Scientist: The target is nicotinamide-nucleotide amidohydrolase PncC, from Eubacteriales: MITLTDIDVIKLLRKNNLNADTLQENVVAKLREKGVRLATAESCTGGLLSERITAVSGASDVFDFGVCTYANEMKHKVLGVSNETLSVLGAVSAETAMQMAEGARKISGADLAVSTTGIAGPTGGTPEKPIGLVFCGISTKDKSYAVKLMLGGSINKTNSRSYIRKLTSDAVFLTILSILQ

The starting nanobody is: QVQLVESGGGLVQAGGSLKVSCAASGRTSSIKTMAWFRQAPGKEREFVSGIIDDDLITYADSVKGRFTISRDNTKNTVSLQMDSLKPEDTAVYYCAAGPKSSFLMSHPSQYDYWGQGTQVTVSS

This is the structural model for those sequences.
Amino acid sequence: MITLTDIDVIKLLRKNNLNADTLQENVVAKLREKGVRLATAESCTGGLLSERITAVSGASDVFDFGVCTYANEMKHKVLGVSNETLSVLGAVSAETAMQMAEGARKISGADLAVSTTGIAGPTGGTPEKPIGLVFCGISTKDKSYAVKLMLGGSINKTNSRSYIRKLTSDAVFLTILSILQ
Amino acid sequence: QVQLVESGGGLVQAGGSLKVSCAASGRTSSIKTMAWFRQAPGKEREFVSGIIDDDLITYADSVKGRFTISRDNTKNTVSLQMDSLKPEDTAVYYCAAGPKSSFLMSHPSQYDYWGQGTQVTVSS
């Protein structure tokens, strides 16, 4: 497992000549080019992935379904995340992220599903799972995996919650673009 | 178009150090990312460390703090300094290269070119 930081996300945007504020336009264009349909399952981002995708004209060609399962019970009931995973590993874990994405893919029939679960702060962190820890799940027909993020470089900022949520969405969109290359 | 040749593998005692190197030749101007992967017997090939250009460096969590990747673009080489070696670091180490600055640099599918590998054996 590798861990990517907010510095890594920012550098990768720069190295790919991508603008964080319009990154969703690149994602929708690539999904359309490849004929890939996307679904989202969000926790810590609260709907931000779906909002950014649907802000692009023509998003309905590539996006049918997004859900925000903010409570653990809803992750289980709606997305089929196992109660064992939630109790043993917790909501903020690679396995929960993967099961959230798998659940969204199964419900929607999408080709690709992505998920977010993490600790956006300013509270809720622990030494074991600090503020800025985020897992992004990915599910395709062939495999499921997770991306681990540590976005805690903003812990001392007054806007750390918005920063972590925004950088999470940038990382998910970069991941989608990397998959679809 | 691009050939990658690893060197520097060998046998070392636990707690020891070893440096592996990879020389790239051919049409190397298109290479953006170079990485080290390893494969132990009976296991899948796994990511060890990668470098995009010369300034975005990533390590597998299992080797962070023990391993150091470096890249010399004038010689088209990438090196992996491996310190505090453990028996579980025993594997064939592969050099990989590709043209993309990828968020998925830990995935083998992101690389077009592969070396033949060099054996690293860490005895207990």

Where does it sit?

Colleague: On a largely helical patch of the target, including Leu12, Lys15, Thr175 and Ser178, bordered by the N-terminal tail and a strand carrying Tyr145. The binder's CDR2 surrounds Lys15, while CDR3 lies against the helices. Numbering is sequential along each chain. All structures and binding outcomes here are computed rather than measured.

Scientist: Take K100S/S106K. In CDR3, Lys100 hydrogen-bonds to target Gln181, and Ser106 rests against target Ile2.

Colleague: That variant is a far poorer predicted binder than the start, and no reliable complex emerges. A long, charged lysine may fit badly beside Ile2, but either edit could be responsible.

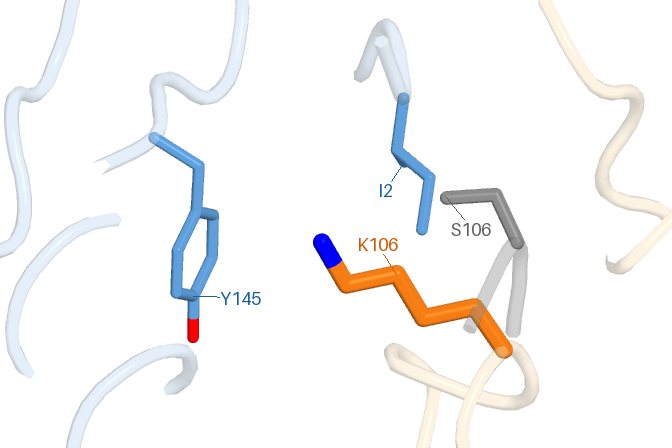
S106K near target Ile2 and Tyr145, with the old side chain gray, the new one orange and target residues blue. In every panel, a dashed line is a polar contact in that particular model; a bond that most other predictions lack is treated as absent in the text.

Scientist: What about L104I/H107Q? Leu104 touches target Ser178 and Ile179, and His107 lies against target Tyr145.

Colleague: This is a better predicted binder and becomes the running best. Ile104 keeps both contacts and adds Thr175, while Gln107 stays against Tyr145. Isoleucine branches nearer the backbone, which may suit this helix surface, though the pair alone cannot settle the credit.

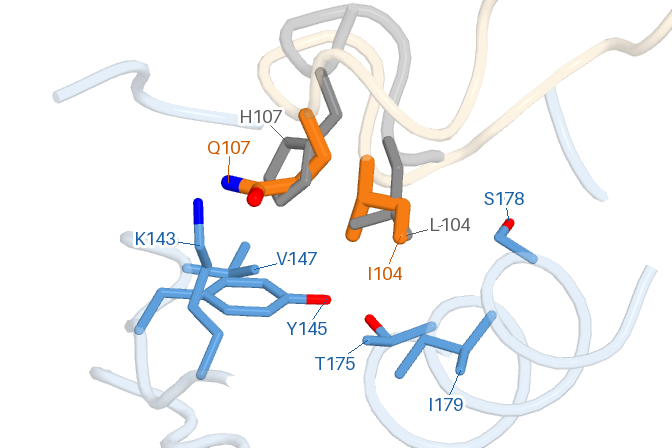
L104I/H107Q with target Tyr145, Thr175, Ser178 and Ile179.

Scientist: On that background, S102N/I104E? Ser102 only grazes target Leu12 and Ser178; Ile104 sits on target Thr175, Ser178 and Ile179.

Colleague: The result is a much poorer predicted binder, without a dependable pose. Burying glutamate's charge on a largely nonpolar patch is probably costly, and Asn102 may contribute too.

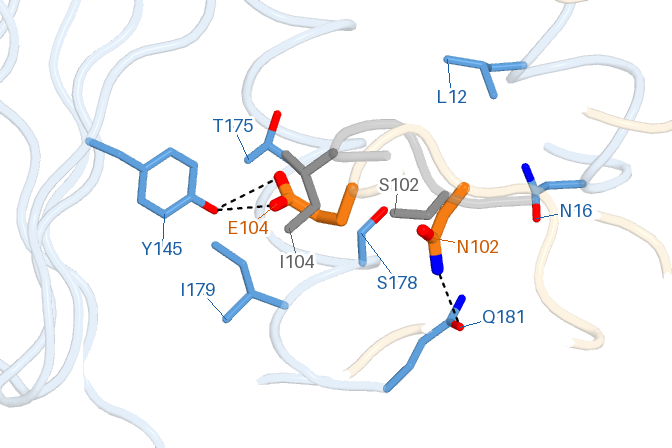
S102N/I104E with target Leu12, Thr175, Ser178 and Ile179.

Scientist: Consider I52S/F103L. Ile52, in CDR2, leans on target Lys15. Phe103 nestles among target Leu4, Val9, Leu12, Leu149, Ala171, Leu174 and Thr175.

Colleague: Together they make a far poorer predicted binder. The pose shifts, and Leu103 leaves that pocket for target Asn16, Leu177, Ser178 and Gln181. Ser52 hydrogen-bonds to Lys15, but binder Asp53 and Asp55 lose their salt bridges to it, with Asp54 forming one instead. Vacating the hydrophobic pocket likely hurts, whichever edit causes it.

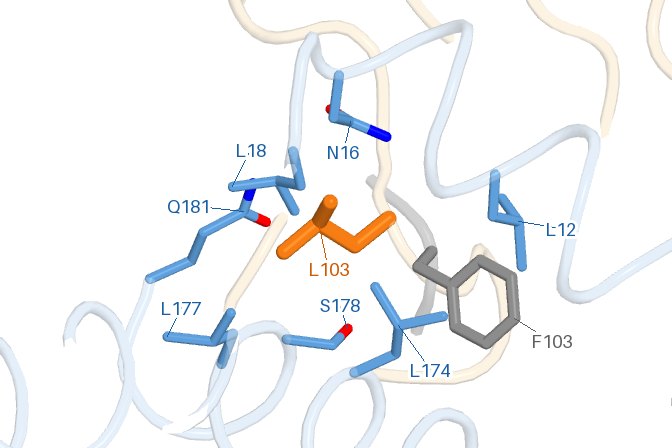
F103L near target Leu12, Asn16, Leu177 and Gln181, with the old binder laid onto the new pose.

Scientist: And I104L alone? That restores leucine where isoleucine meets target Thr175, Ser178 and Ile179.

Colleague: It is a poorer predicted binder than the running best. Leu104 loses Thr175. Since Gln107 remains, this isolates a benefit from isoleucine, presumably its shape, as the two are equal in size.

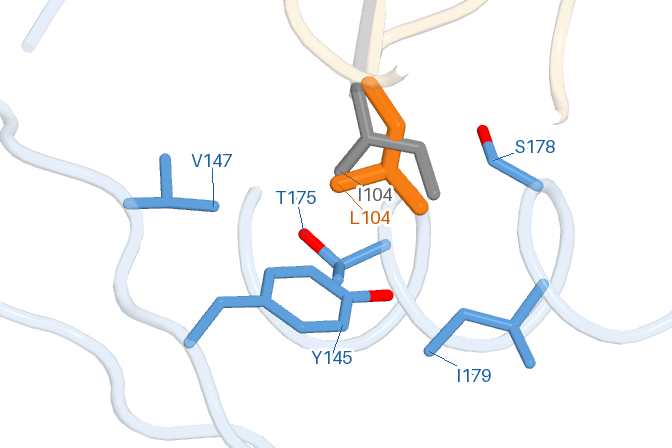
I104L with target Thr175, Ser178 and Ile179.

Scientist: How does I52E fare, replacing the side chain that leans on target Lys15?

Colleague: It gives a much poorer predicted binder. Glu52 makes no lasting target contact despite the nearby positive charge, and binder Leu56 loses target Lys11. The position seems to need nonpolar packing more than another acid beside Asp53 and Asp55.

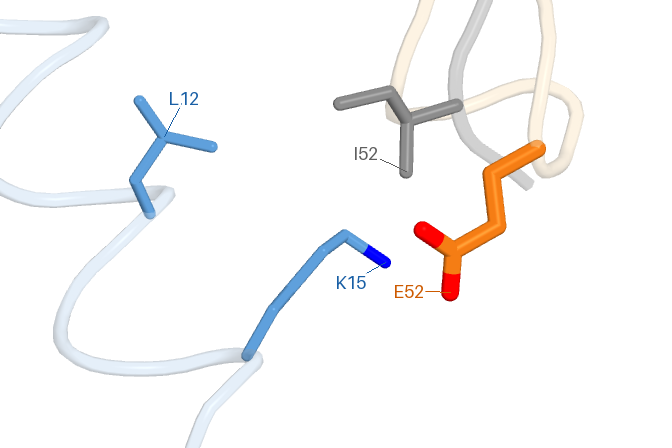
I52E with target Leu12 and Lys15.

Scientist: Now L56S/S102G. Leu56, in CDR2, covers target Lys11, Leu12 and Lys15; Ser102 brushes target Leu12 and Ser178.

Colleague: A far poorer predicted binder results. Ser56 offers only a hydrogen bond to Lys15, Gly102 hardly reaches Ser178, and binder Asp53 loses its salt bridge. Removing leucine's nonpolar cover is a plausible cause, though glycine could also loosen CDR3.

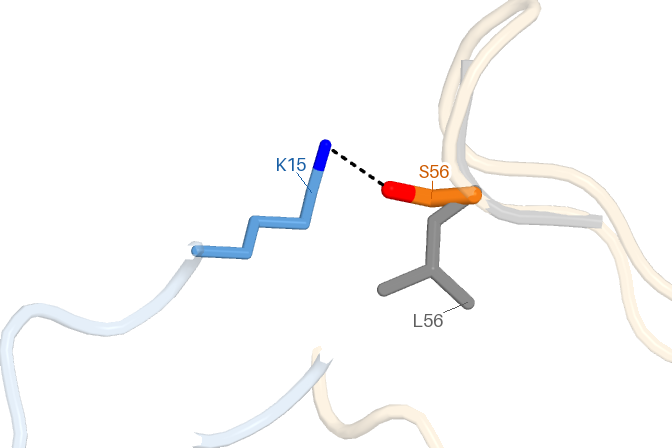
L56S near target Lys15, with the old binder laid onto the new pose.

Scientist: What of Y59I? Tyr59, in CDR2, makes only glancing contact with target Ile2.

Colleague: It is about as good a predicted binder as the running best, which stays. Ile59 is equally peripheral, so the ring apparently contributes little.

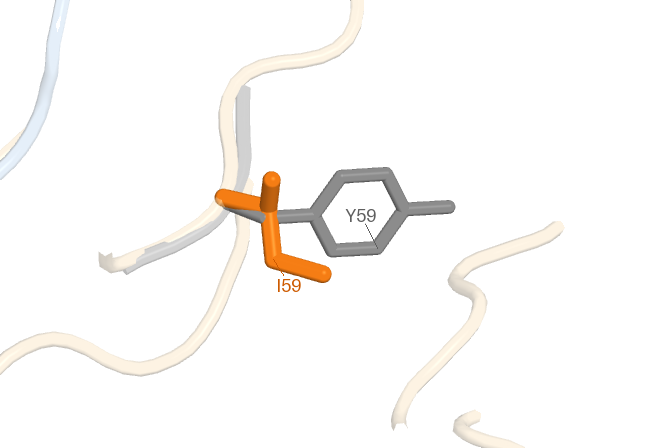
Y59I, with no target residue close enough to be drawn.

Scientist: Then T58V/S101A? Thr58, in CDR2, touches target Ile2, and the backbone of Ser101 hydrogen-bonds to target Asn16.

Colleague: The pair yields a better predicted binder, so both edits join the running best. Val58 reaches Leu4 as well as Ile2. Ala101 keeps the backbone bond and rests against Lys15. Each edit removes a hydroxyl, which probably suits these nonpolar contacts, but their shares are unknown.

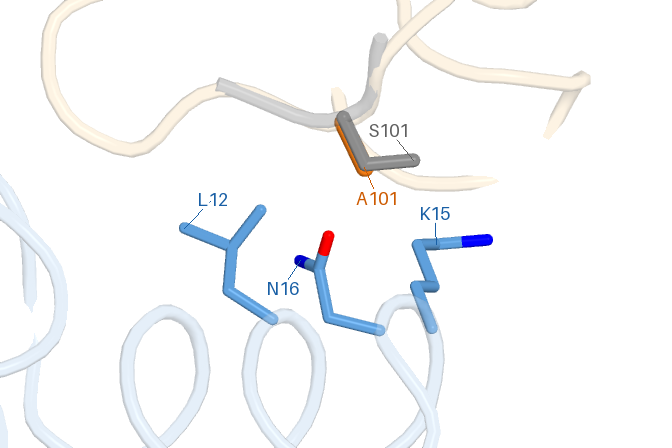
S101A with target Leu12, Lys15 and Asn16.

Scientist: Consider D55Q/A101W. Asp55 has a salt bridge to target Lys15 and a backbone hydrogen bond to target Lys11. Ala101 contacts target Lys15 and Asn16.

Colleague: This is a comparable predicted binder, and neither edit is kept. Trp101 spreads over target Leu12, Asn16, Leu18, Leu174 and Leu177 and hydrogen-bonds to Gln181. Gln55 merely touches Lys15, and binder Asp53 loses its salt bridge too. The gains and losses may cancel.

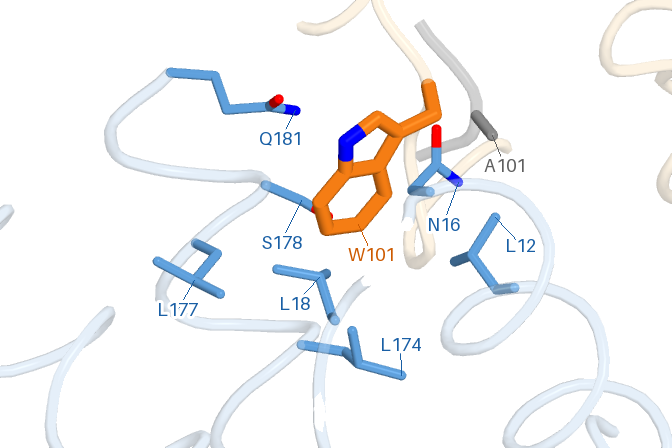
A101W with target Leu12, Asn16, Leu18, Leu174, Leu177 and Gln181.

Scientist: What about D53F? Asp53 forms a salt bridge with target Lys15.

Colleague: That makes a poorer predicted binder. Phe53 lies against Lys15, while binder Ile52 and Ala101 lose touch with it. The ring cannot balance the lysine's charge and may disturb the surrounding packing.

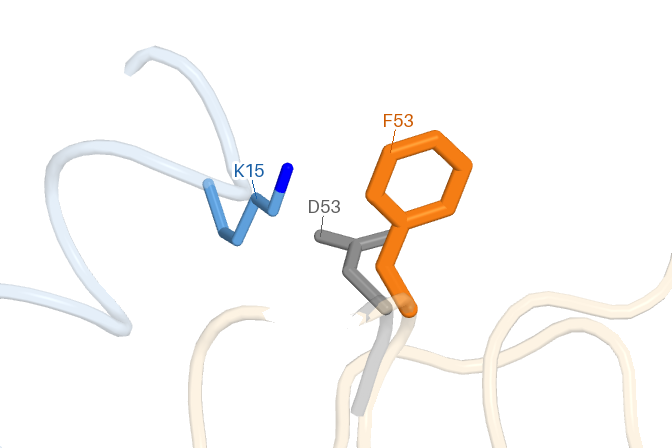
D53F with target Lys15.

Scientist: And Y59R/I104M? Tyr59 skims target Ile2, while Ile104 in the running best touches target Tyr145, Thr175, Ser178 and Ile179.

Colleague: The variant is a poorer predicted binder. Arg59 remains marginal, and Met104 loses Ile179. Flexible methionine may fit less snugly than isoleucine, although an effect of the arginine cannot be excluded.

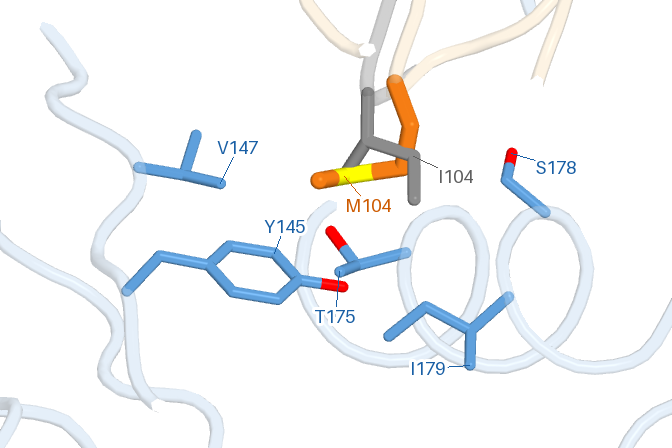
I104M with target Tyr145, Thr175, Ser178 and Ile179.

Scientist: Suppose I104Y, at that same spot between the target's helix and Tyr145?

Colleague: Tyrosine makes it a far poorer predicted binder. It hydrogen-bonds to target Lys143 and touches Tyr145, but gives up Thr175, Ser178 and Ile179. Binder Gln107 also loses Tyr145. The ring looks too large to settle against the helix.

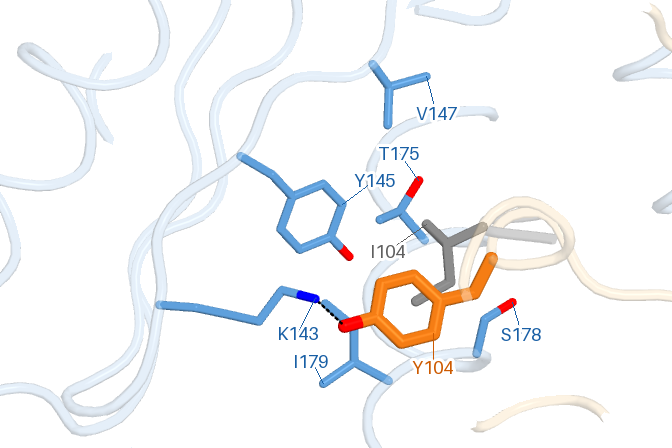
I104Y with target Lys143, Tyr145, Thr175, Ser178 and Ile179.

Scientist: How about D53Y/K100L? Asp53 pairs with target Lys15, and Lys100 now rests against target Gln181.

Colleague: They give a much poorer predicted binder. Leu100 still touches Gln181. Tyr53 trades the salt bridge for packing, and binder Ile52 and Ala101 lose Lys15, as with Phe53. That suggests the same problem, though Leu100 may add to it.

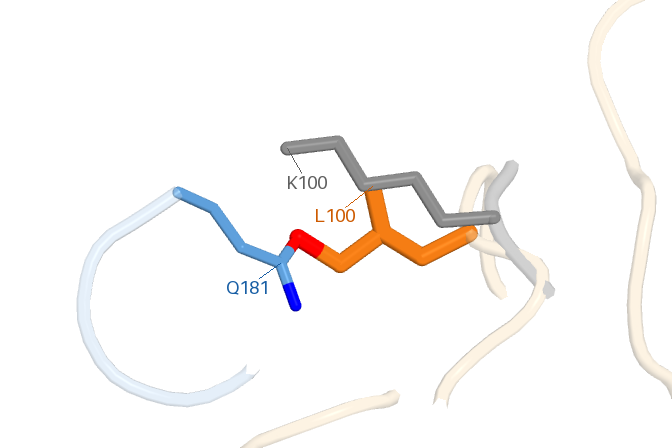
K100L with target Gln181.

Scientist: Take D53L/L56D, which swaps the acid paired with target Lys15 and the leucine over target Lys11, Leu12 and Lys15.

Colleague: The swap is a far poorer predicted binder. Asp56 forms salt bridges with both lysines but loses Leu12, while Leu53 scarcely reaches Lys15. New charge pairs apparently cannot replace the original arrangement of acid and nonpolar cover.

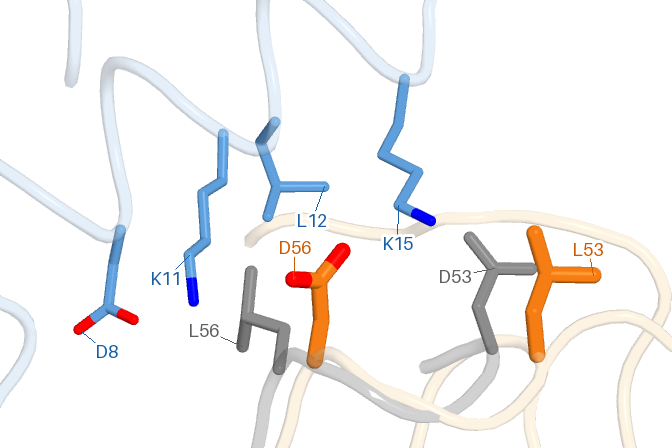
D53L/L56D with target Asp8, Lys11, Leu12 and Lys15.

Scientist: What does A101R/Q107H do? Ala101 contacts target Lys15 and Asn16. Gln107 lies on target Tyr145 and, in the running best, hydrogen-bonds to target Lys143.

Colleague: It is neither a better nor a poorer predicted binder, so the running best stands. Arg101 keeps alanine's contacts, and His107 holds Tyr145 without the Lys143 bond. Position 101 may be tolerant because its hydrogen bond uses the backbone.

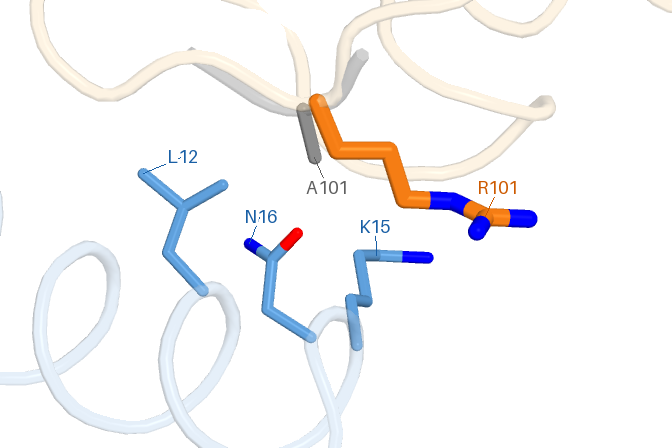
A101R with target Leu12, Lys15 and Asn16.

Scientist: And Y59N/S102E? Both old residues touch the target only lightly, Tyr59 at Ile2 and Ser102 at Leu12 and Ser178.

Colleague: This one is a much poorer predicted binder. Asn59 stays peripheral. Glu102 hydrogen-bonds to Ser178, but neighboring Phe103 loses target Val9 and Leu149. Glutamate may unsettle the loop beside the pocket, though its effect is not isolated.

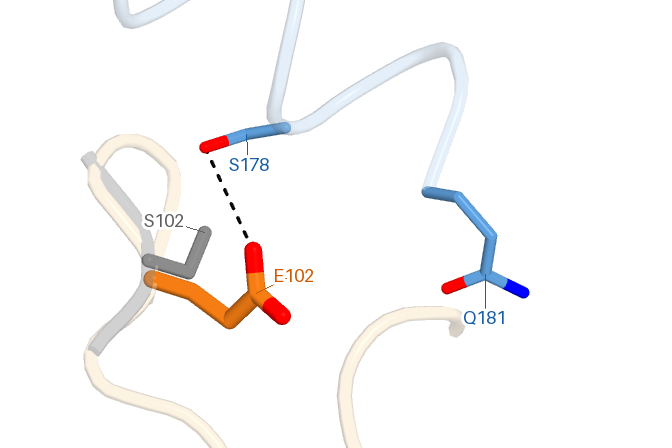
S102E with target Ser178 and Gln181.

Scientist: What about F103I? Phe103 fills the target pocket of Leu4, Val9, Leu12, Val147, Leu149, Ala171, Leu174 and Thr175, with a backbone hydrogen bond to Ser178.

Colleague: It is a better predicted binder and becomes the running best. Ile103 retains Leu4, Leu12, Ala171, Leu174 and Thr175 but loses the rest, including the hydrogen bond. It stays in the pocket, unlike Leu103 in its paired variant, but the contacts do not explain the gain.

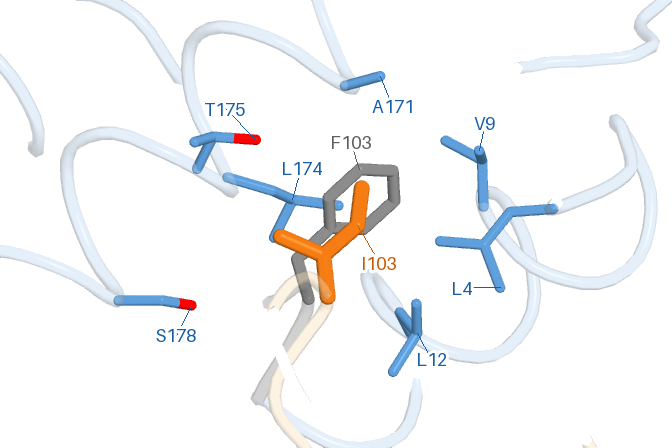
F103I with target Leu4, Val9, Leu12, Ala171, Leu174 and Thr175.

Scientist: Which design is best overall?

Colleague: The one carrying T58V/S101A/F103I/L104I/H107Q, a far better predicted binder than the start, with a confidently modelled interface: QVQLVESGGGLVQAGGSLKVSCAASGRTSSIKTMAWFRQAPGKEREFVSGIIDDDLIVYADSVKGRFTISRDNTKNTVSLQMDSLKPEDTAVYYCAAGPKASIIMSQPSQYDYWGQGTQVTVSS

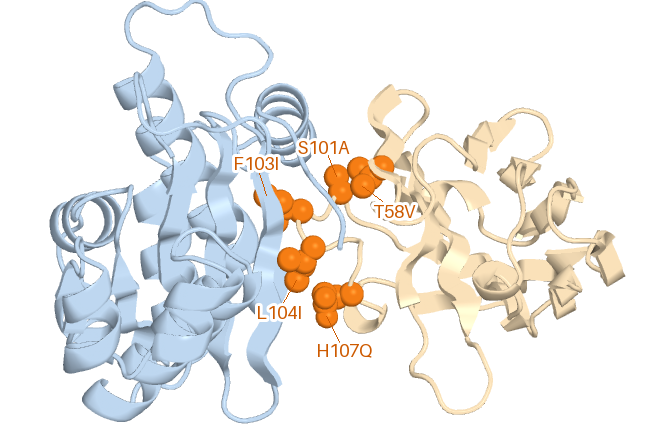
The whole final complex, with the target pale blue, the binder pale orange and side chains that differ from the start as orange spheres.

Scientist: So what does this target want from a binder?

Colleague: The predictions favor compact, branched nonpolar side chains in CDR3: Ile103 in the pocket around target Leu12 and Leu174, and Ile104 against target Ser178 and Ile179. In CDR2, they favor Ile52 and Leu56 packing around target Lys15, with Asp53 and Asp55 balancing its charge. The target's N-terminal tail is held by binder Phe47, Val58, Asp61 and Ser106, and its Tyr145 by Gln107. Binder positions 59 and 101 appear more forgiving, and Ser102 is safest left alone, though it changes only in paired edits.

The predictions argue against an acid at binder position 52, an aromatic ring at 53 or 104, and probably polar residues at 56 or 104. Above all, they discourage giving up well-fitted nonpolar packing for a new hydrogen bond or salt bridge.